# Fitting a minibinder to a polyketide cyclase

A leucine sits in a loop of a polyketide cyclase from Pseudomonadota, offering its greasy side chain between a proline and a lysine. That loop and the nearby strands and helical surface formed the site for a 94-residue minibinder. All structures and binding effects described here were predicted by computer, and none is an experimental finding.

Target sequence: MQLLTEQTISIARSAEAAYQYATNLEHFAEWFPGVLSIESANTLEHGQRGKEYLETIVVPLKGKRKIKICVREAELGRVFMTEGEFLPLMPRMEILFEATGADSCSVTWRMYSRNDSFWFKATLLHVFRSVLHKRAAIGIKRLQKNLEKQP

Starting binder: LIMIFRARLRITRQIIAKRKEAREEARREAAYYRRAFAAVGGNARTPRGRRIAQKLTEAEVQHQTDIDFIDGFKVLYAPDERKLAEAIEAHNHH

The binder's first helix surrounded that leucine, target Leu61, with Lys18, Arg19 and Ala22, while its Glu25 and Glu29 formed salt bridges with target Lys62. From the second helix, binder Gln62 and Asp66 hydrogen-bonded to the loop's backbone. Farther along, binder Phe69, Phe73 and Leu76 covered a hydrophobic patch around target Val127.

## 1. E29F and F73Y

The first mutant combined E29F with F73Y and ranked far lower than the start. Binder Glu29 had paired with target Lys62, and Phe73 had rested against target Leu124 and Val127. The mutant could not be placed reliably, so its contacts were unknown. Losing a salt bridge, bringing a hydroxyl to a greasy patch, or both may have been responsible.

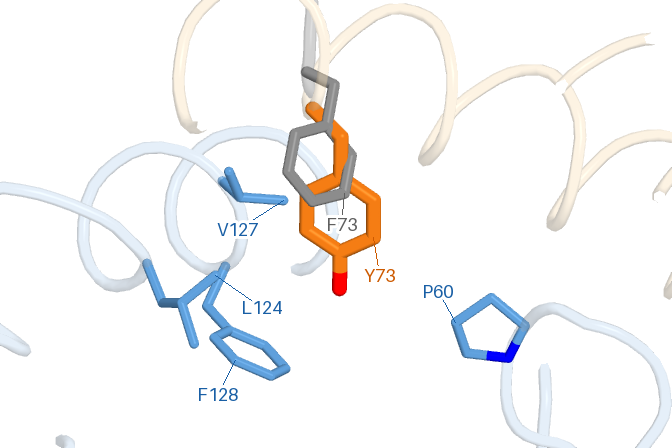
F73Y near target Pro60, Leu124, Val127 and Phe128, with the mutant laid onto the earlier pose, the old side chain gray, the new one orange and target residues blue. Dashes in these pictures mark polar contacts in a single prediction; some don't hold up in repeat predictions, and the text doesn't count them.

## 2. D66N

With D66N, in the second helix, the modelled interface improved. Asn66 kept aspartate's hydrogen bond to the backbone of target Leu61 and also nestled against that residue, while binder Gln62 gained a bond to the same backbone. A neutral amide probably suited the leucine's surroundings better than a charge. This mutant became the running best.

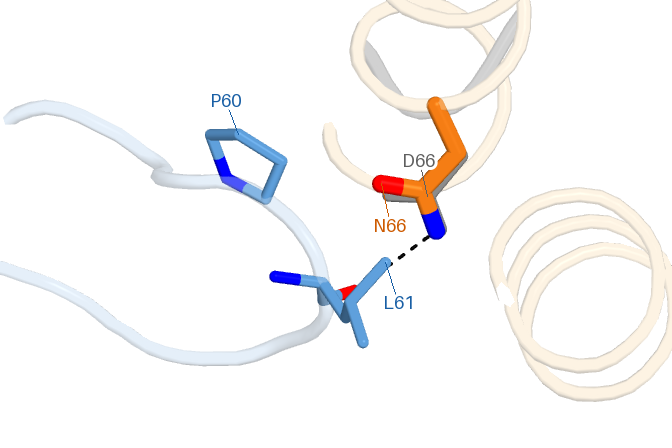
D66N beside target Pro60 and Leu61.

## 3. Q62K

The replacement Q62K made the modelled interface deteriorate sharply. Binder Gln62 had lain against target Val58 and Lys62 and hydrogen-bonded to the backbone of Val59, Leu61 and Gly63. No dependable pose emerged with lysine, whose positive charge may have been unwelcome so close to the loop and its own lysine.

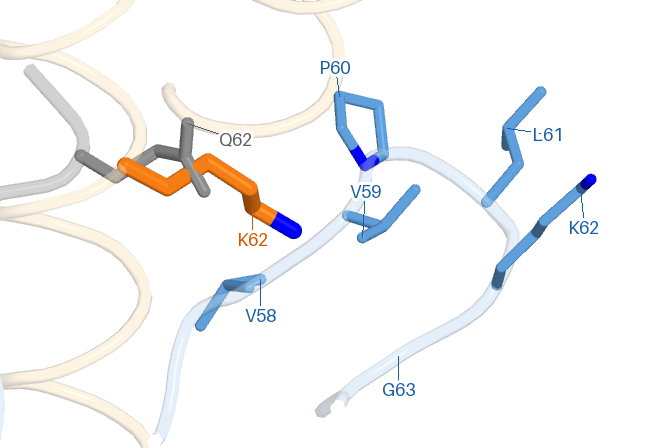
Q62K with the target stretch from Val58 to Gly63.

## 4. Q62E

Q62E underperformed the running best in silico. Glutamate still touched target Val58 but made none of glutamine's backbone hydrogen bonds, and binder Asn66 lost its bond to target Leu61. Although similar in shape to glutamine, glutamate lacks its hydrogen-bond donor and carries a charge that was probably costly to bury.

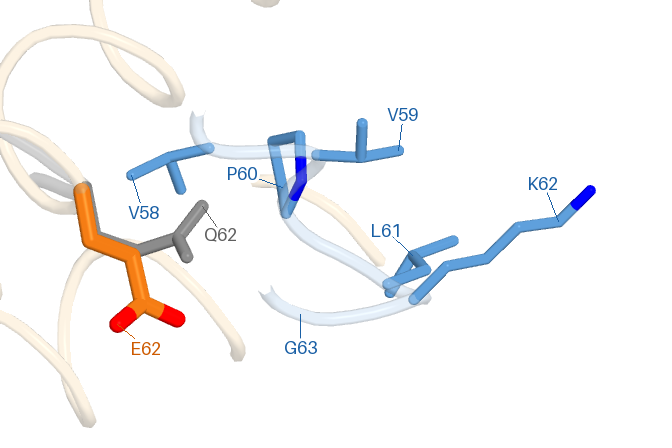
Q62E alongside target Val58, Val59, Pro60, Leu61, Lys62 and Gly63.

## 5. Q62D

Q62D put a shorter acid at the same position and ranked lower than the running best. Asp62 retained only the contact with target Val58. Binder Ala22 came away from target Leu61, and the hydrogen bond from binder Asn66 disappeared again. Charge of either sign appeared to suit this position poorly.

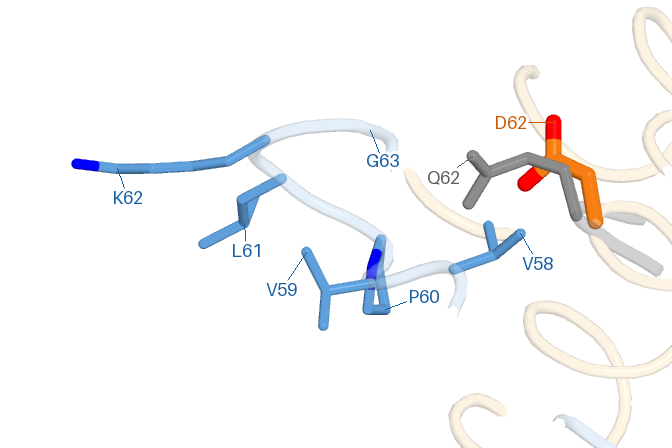
Q62D next to target residues Val58 through Gly63.

## 6. R19W and N66M

When R19W was paired with N66M, the modelled interface deteriorated. Binder Trp19 leaned on target Leu61 as arginine had. Met66 met target Pro60 and Leu61 but gave up the backbone hydrogen bond, and binder Gln62 lost its bonds to target Val59 and Leu61. The larger side chains may have crowded the loop, though neither replacement was tested alone.

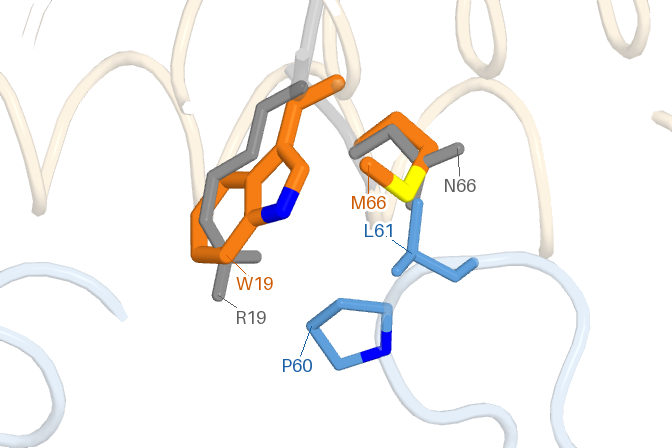
N66M and R19W around target Pro60 and Leu61.

## 7. R19L

R19L, in the first helix, outperformed the running best in silico. Arginine had contacted only target Leu61, whereas leucine reached Pro60 as well. A compact hydrophobic side chain plausibly matched this nonpolar part of the loop, even though binder Lys18 lost touch with target Leu61. R19L was carried forward with D66N.

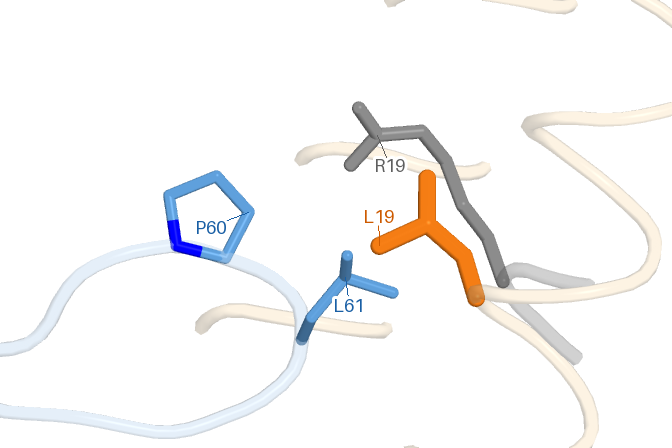
R19L with target Pro60 and Leu61.

## 8. T65F

The T65F mutant ranked lower than the running best. Binder Thr65, in the second helix, had sat against target Val58 and Pro60 while hydrogen-bonding to Arg135. Phenylalanine touched all of these and Val59 but could not make the bond, and binder Leu19 slipped off target Pro60. The extra contact apparently did not make up for the bulk or the missing hydroxyl.

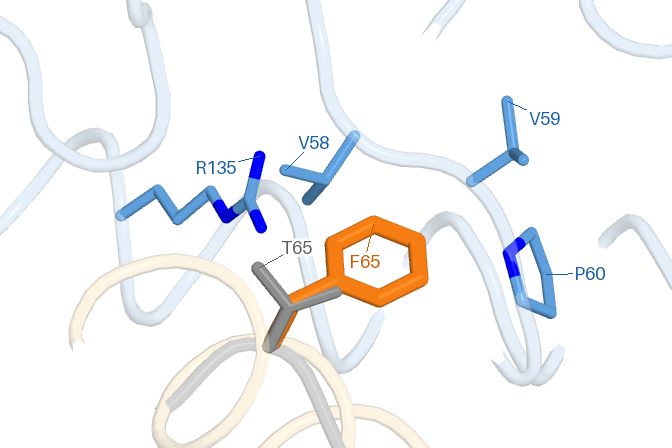
T65F among target Val58, Val59, Pro60 and Arg135.

## 9. D68T

D68T left the ranking essentially unchanged. Binder Asp68 had formed salt bridges with Lys134 and Arg135 on a target helix, and threonine exchanged them for contact with target Val131. Those ion pairs may have been worth little, as is common near water, or the nonpolar contact may have compensated. The running best kept Asp68.

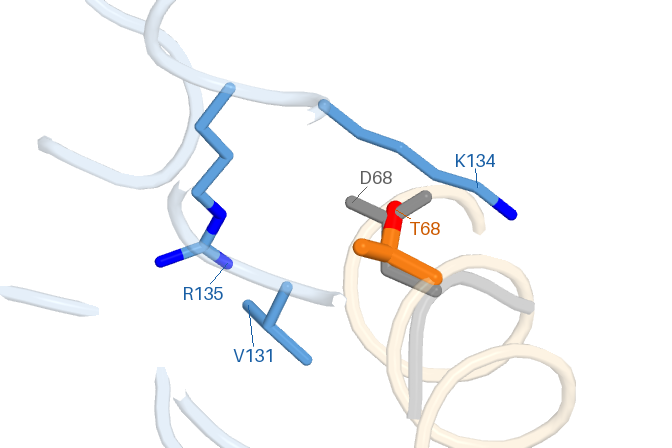
D68T facing target Val131, Lys134 and Arg135.

## 10. Q62S

With Q62S, the design performed about as well as the running best in silico. Serine only grazed target Val58 and Leu61, and glutamine's backbone hydrogen bonds were gone, so the contacts did not explain the tie. It suggested that lysine and the acids had suffered more from their charge than from missing bonds. Binder Gln62 stayed.

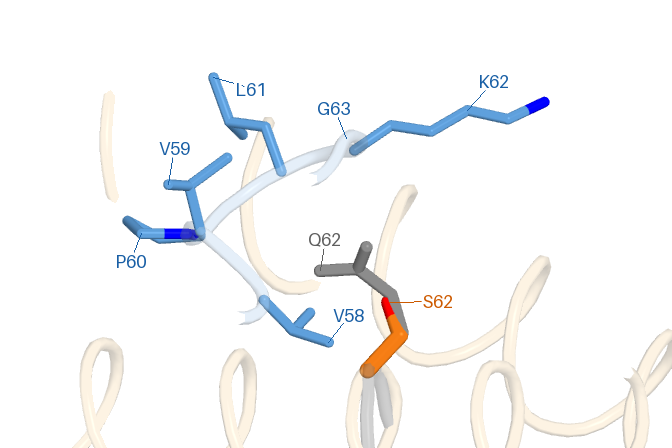
Q62S beside the target segment from Val58 to Gly63.

## 11. P79H and D80L

Together, P79H and D80L ranked higher than the running best. Neither original residue, far along the binder's second helix, had made lasting contact with the target. His79 now lay against target His126 and hydrogen-bonded to it, while Leu80 found no steady partner. The histidine pairing offered a plausible explanation, but removing a proline or an acid could also have helped the helix. Both replacements were carried forward, their separate contributions unknown.

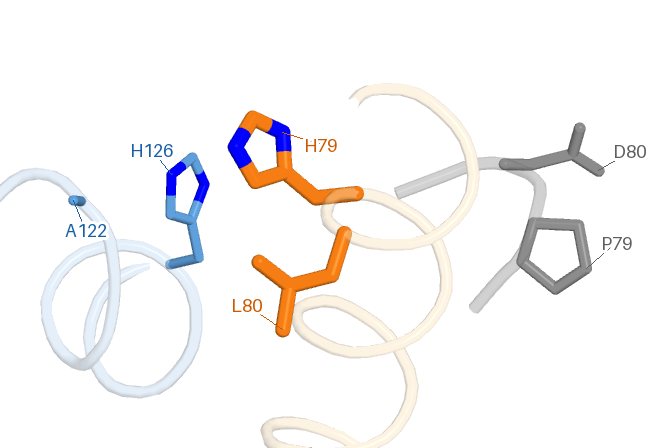
P79H and D80L near target Ala122 and His126, with the old binder laid onto the new pose.

## 12. T65S

T65S made no appreciable difference to the ranking. Serine preserved the hydrogen bond to target Arg135 while shedding threonine's contacts with target Val58 and Pro60. Set beside T65F, this suggested that small size or a hydroxyl mattered more here than broad packing. The running best retained Thr65.

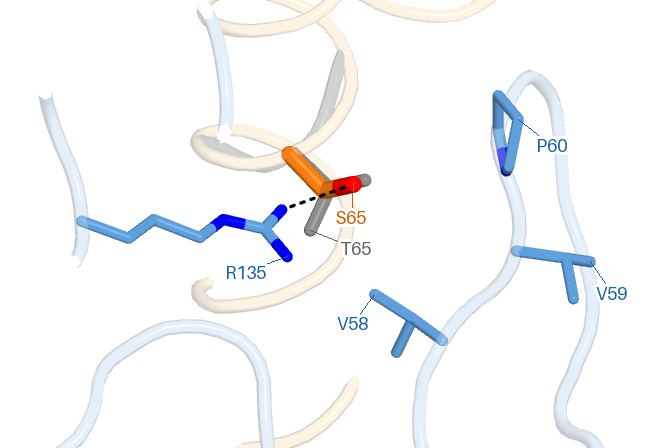
T65S with target Val58, Val59, Pro60 and Arg135.

## 13. A22I and T57F

A mutant carrying A22I and T57F came out roughly level with the running best. Binder Ile22 added target Lys62 to alanine's contact with Leu61, and binder Phe57 settled onto target Leu36, a strand residue that threonine had only brushed. Meanwhile, binder Gln62 lost its hydrogen bonds to target Leu61 and Gly63. Gains and losses may have cancelled, and neither replacement was kept.

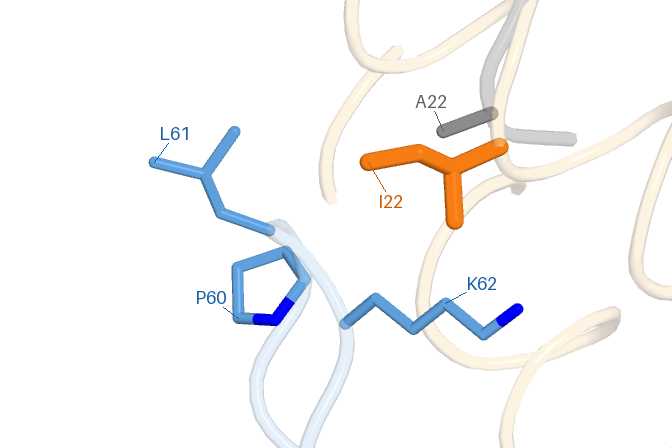
A22I next to target Pro60, Leu61 and Lys62.

## 14. N66T

After N66T, the modelled interface neither improved nor deteriorated noticeably. Binder Asn66 had touched and hydrogen-bonded to target Leu61, whereas threonine made no persistent contact. The earlier benefit of D66N may therefore have come mostly from removing a charge. Asn66 remained in the running best.

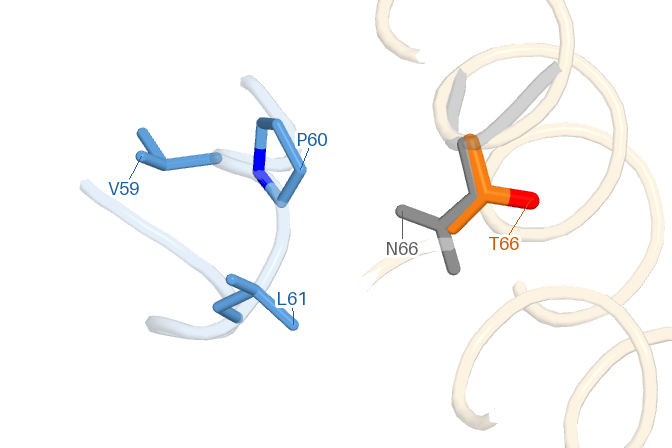
N66T near target Val59, Pro60 and Leu61.

## 15. I67V and L76R

The combination of I67V and L76R underperformed in silico. Binder position 67 only skimmed target Lys134 with either side chain. Leu76 had covered target Thr123, His126 and Val127, while arginine left His126 and hydrogen-bonded to the backbone of target Ala122 and Thr123. Binder His79 also lost its bond to His126. Disruption around that histidine seemed the likelier cause, although I67V could not be ruled out.

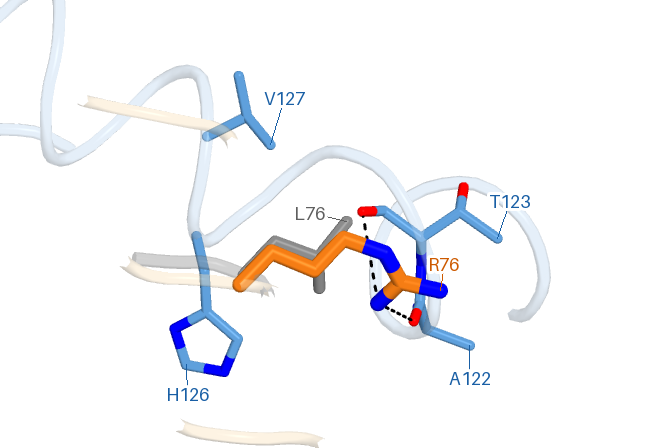
L76R against target Ala122, Thr123, His126 and Val127.

## 16. Q62M and N66V

Q62M with N66V ranked far lower than the running best. Binder Met62 touched only target Val58, and binder Val66 had no stable contact, so neither hydrogen-bonded to the loop as the amides had. The salt bridge from binder Glu29 to target Lys62 also vanished. Each position had separately tolerated a small polar residue, so making both nonpolar may have left the loop's backbone without partners, though either replacement could have dominated.

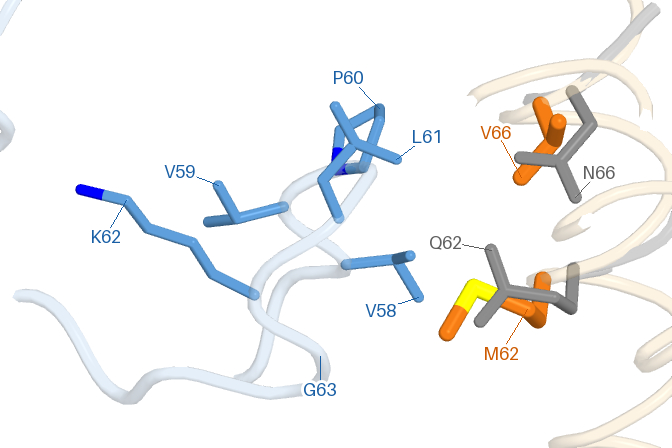
Q62M and N66V along target residues Val58 to Gly63.

## The best design overall

The best design was mutant 11, which carried R19L, D66N, P79H and D80L. It ranked far higher than the start, and its interface was predicted with confidence.

Final binder: LIMIFRARLRITRQIIAKLKEAREEARREAAYYRRAFAAVGGNARTPRGRRIAQKLTEAEVQHQTNIDFIDGFKVLYAHLERKLAEAIEAHNHH

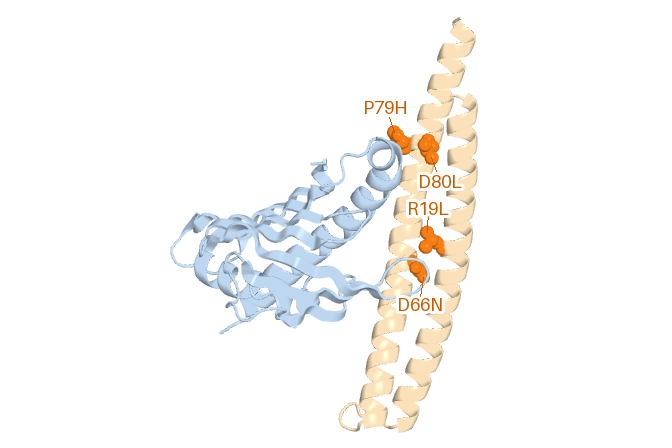
The whole final complex, with the target pale blue, the binder pale orange and the side chains that differ from the start as orange spheres.

## What this target wants from a binder

Around target Pro60 and Leu61, the predictions favored uncharged partners: a compact hydrophobe such as leucine at binder position 19, and neutral polar side chains at 62 and 66. Glutamine and asparagine there reached the loop's backbone, although serine at 62 or threonine at 66 did about as well. Binder position 65 was best served by a small hydroxyl-bearing residue able to reach target Arg135.

On the target's helical surface, the favored design placed binder Phe69, Phe73 and Leu76 around target Val127, though none was varied alone. It extended the interface to target His126 through binder His79, introduced together with Leu80. The salt bridges of binder Asp68 appeared replaceable.

The predictions argued against charge at binder position 62, an acid at 66 and a bulky ring at 65. With less certainty, because the replacements came in pairs, they also disfavored large residues at both 19 and 66, nonpolar residues at both 62 and 66, arginine at 76, and phenylalanine at 29 combined with tyrosine at 73.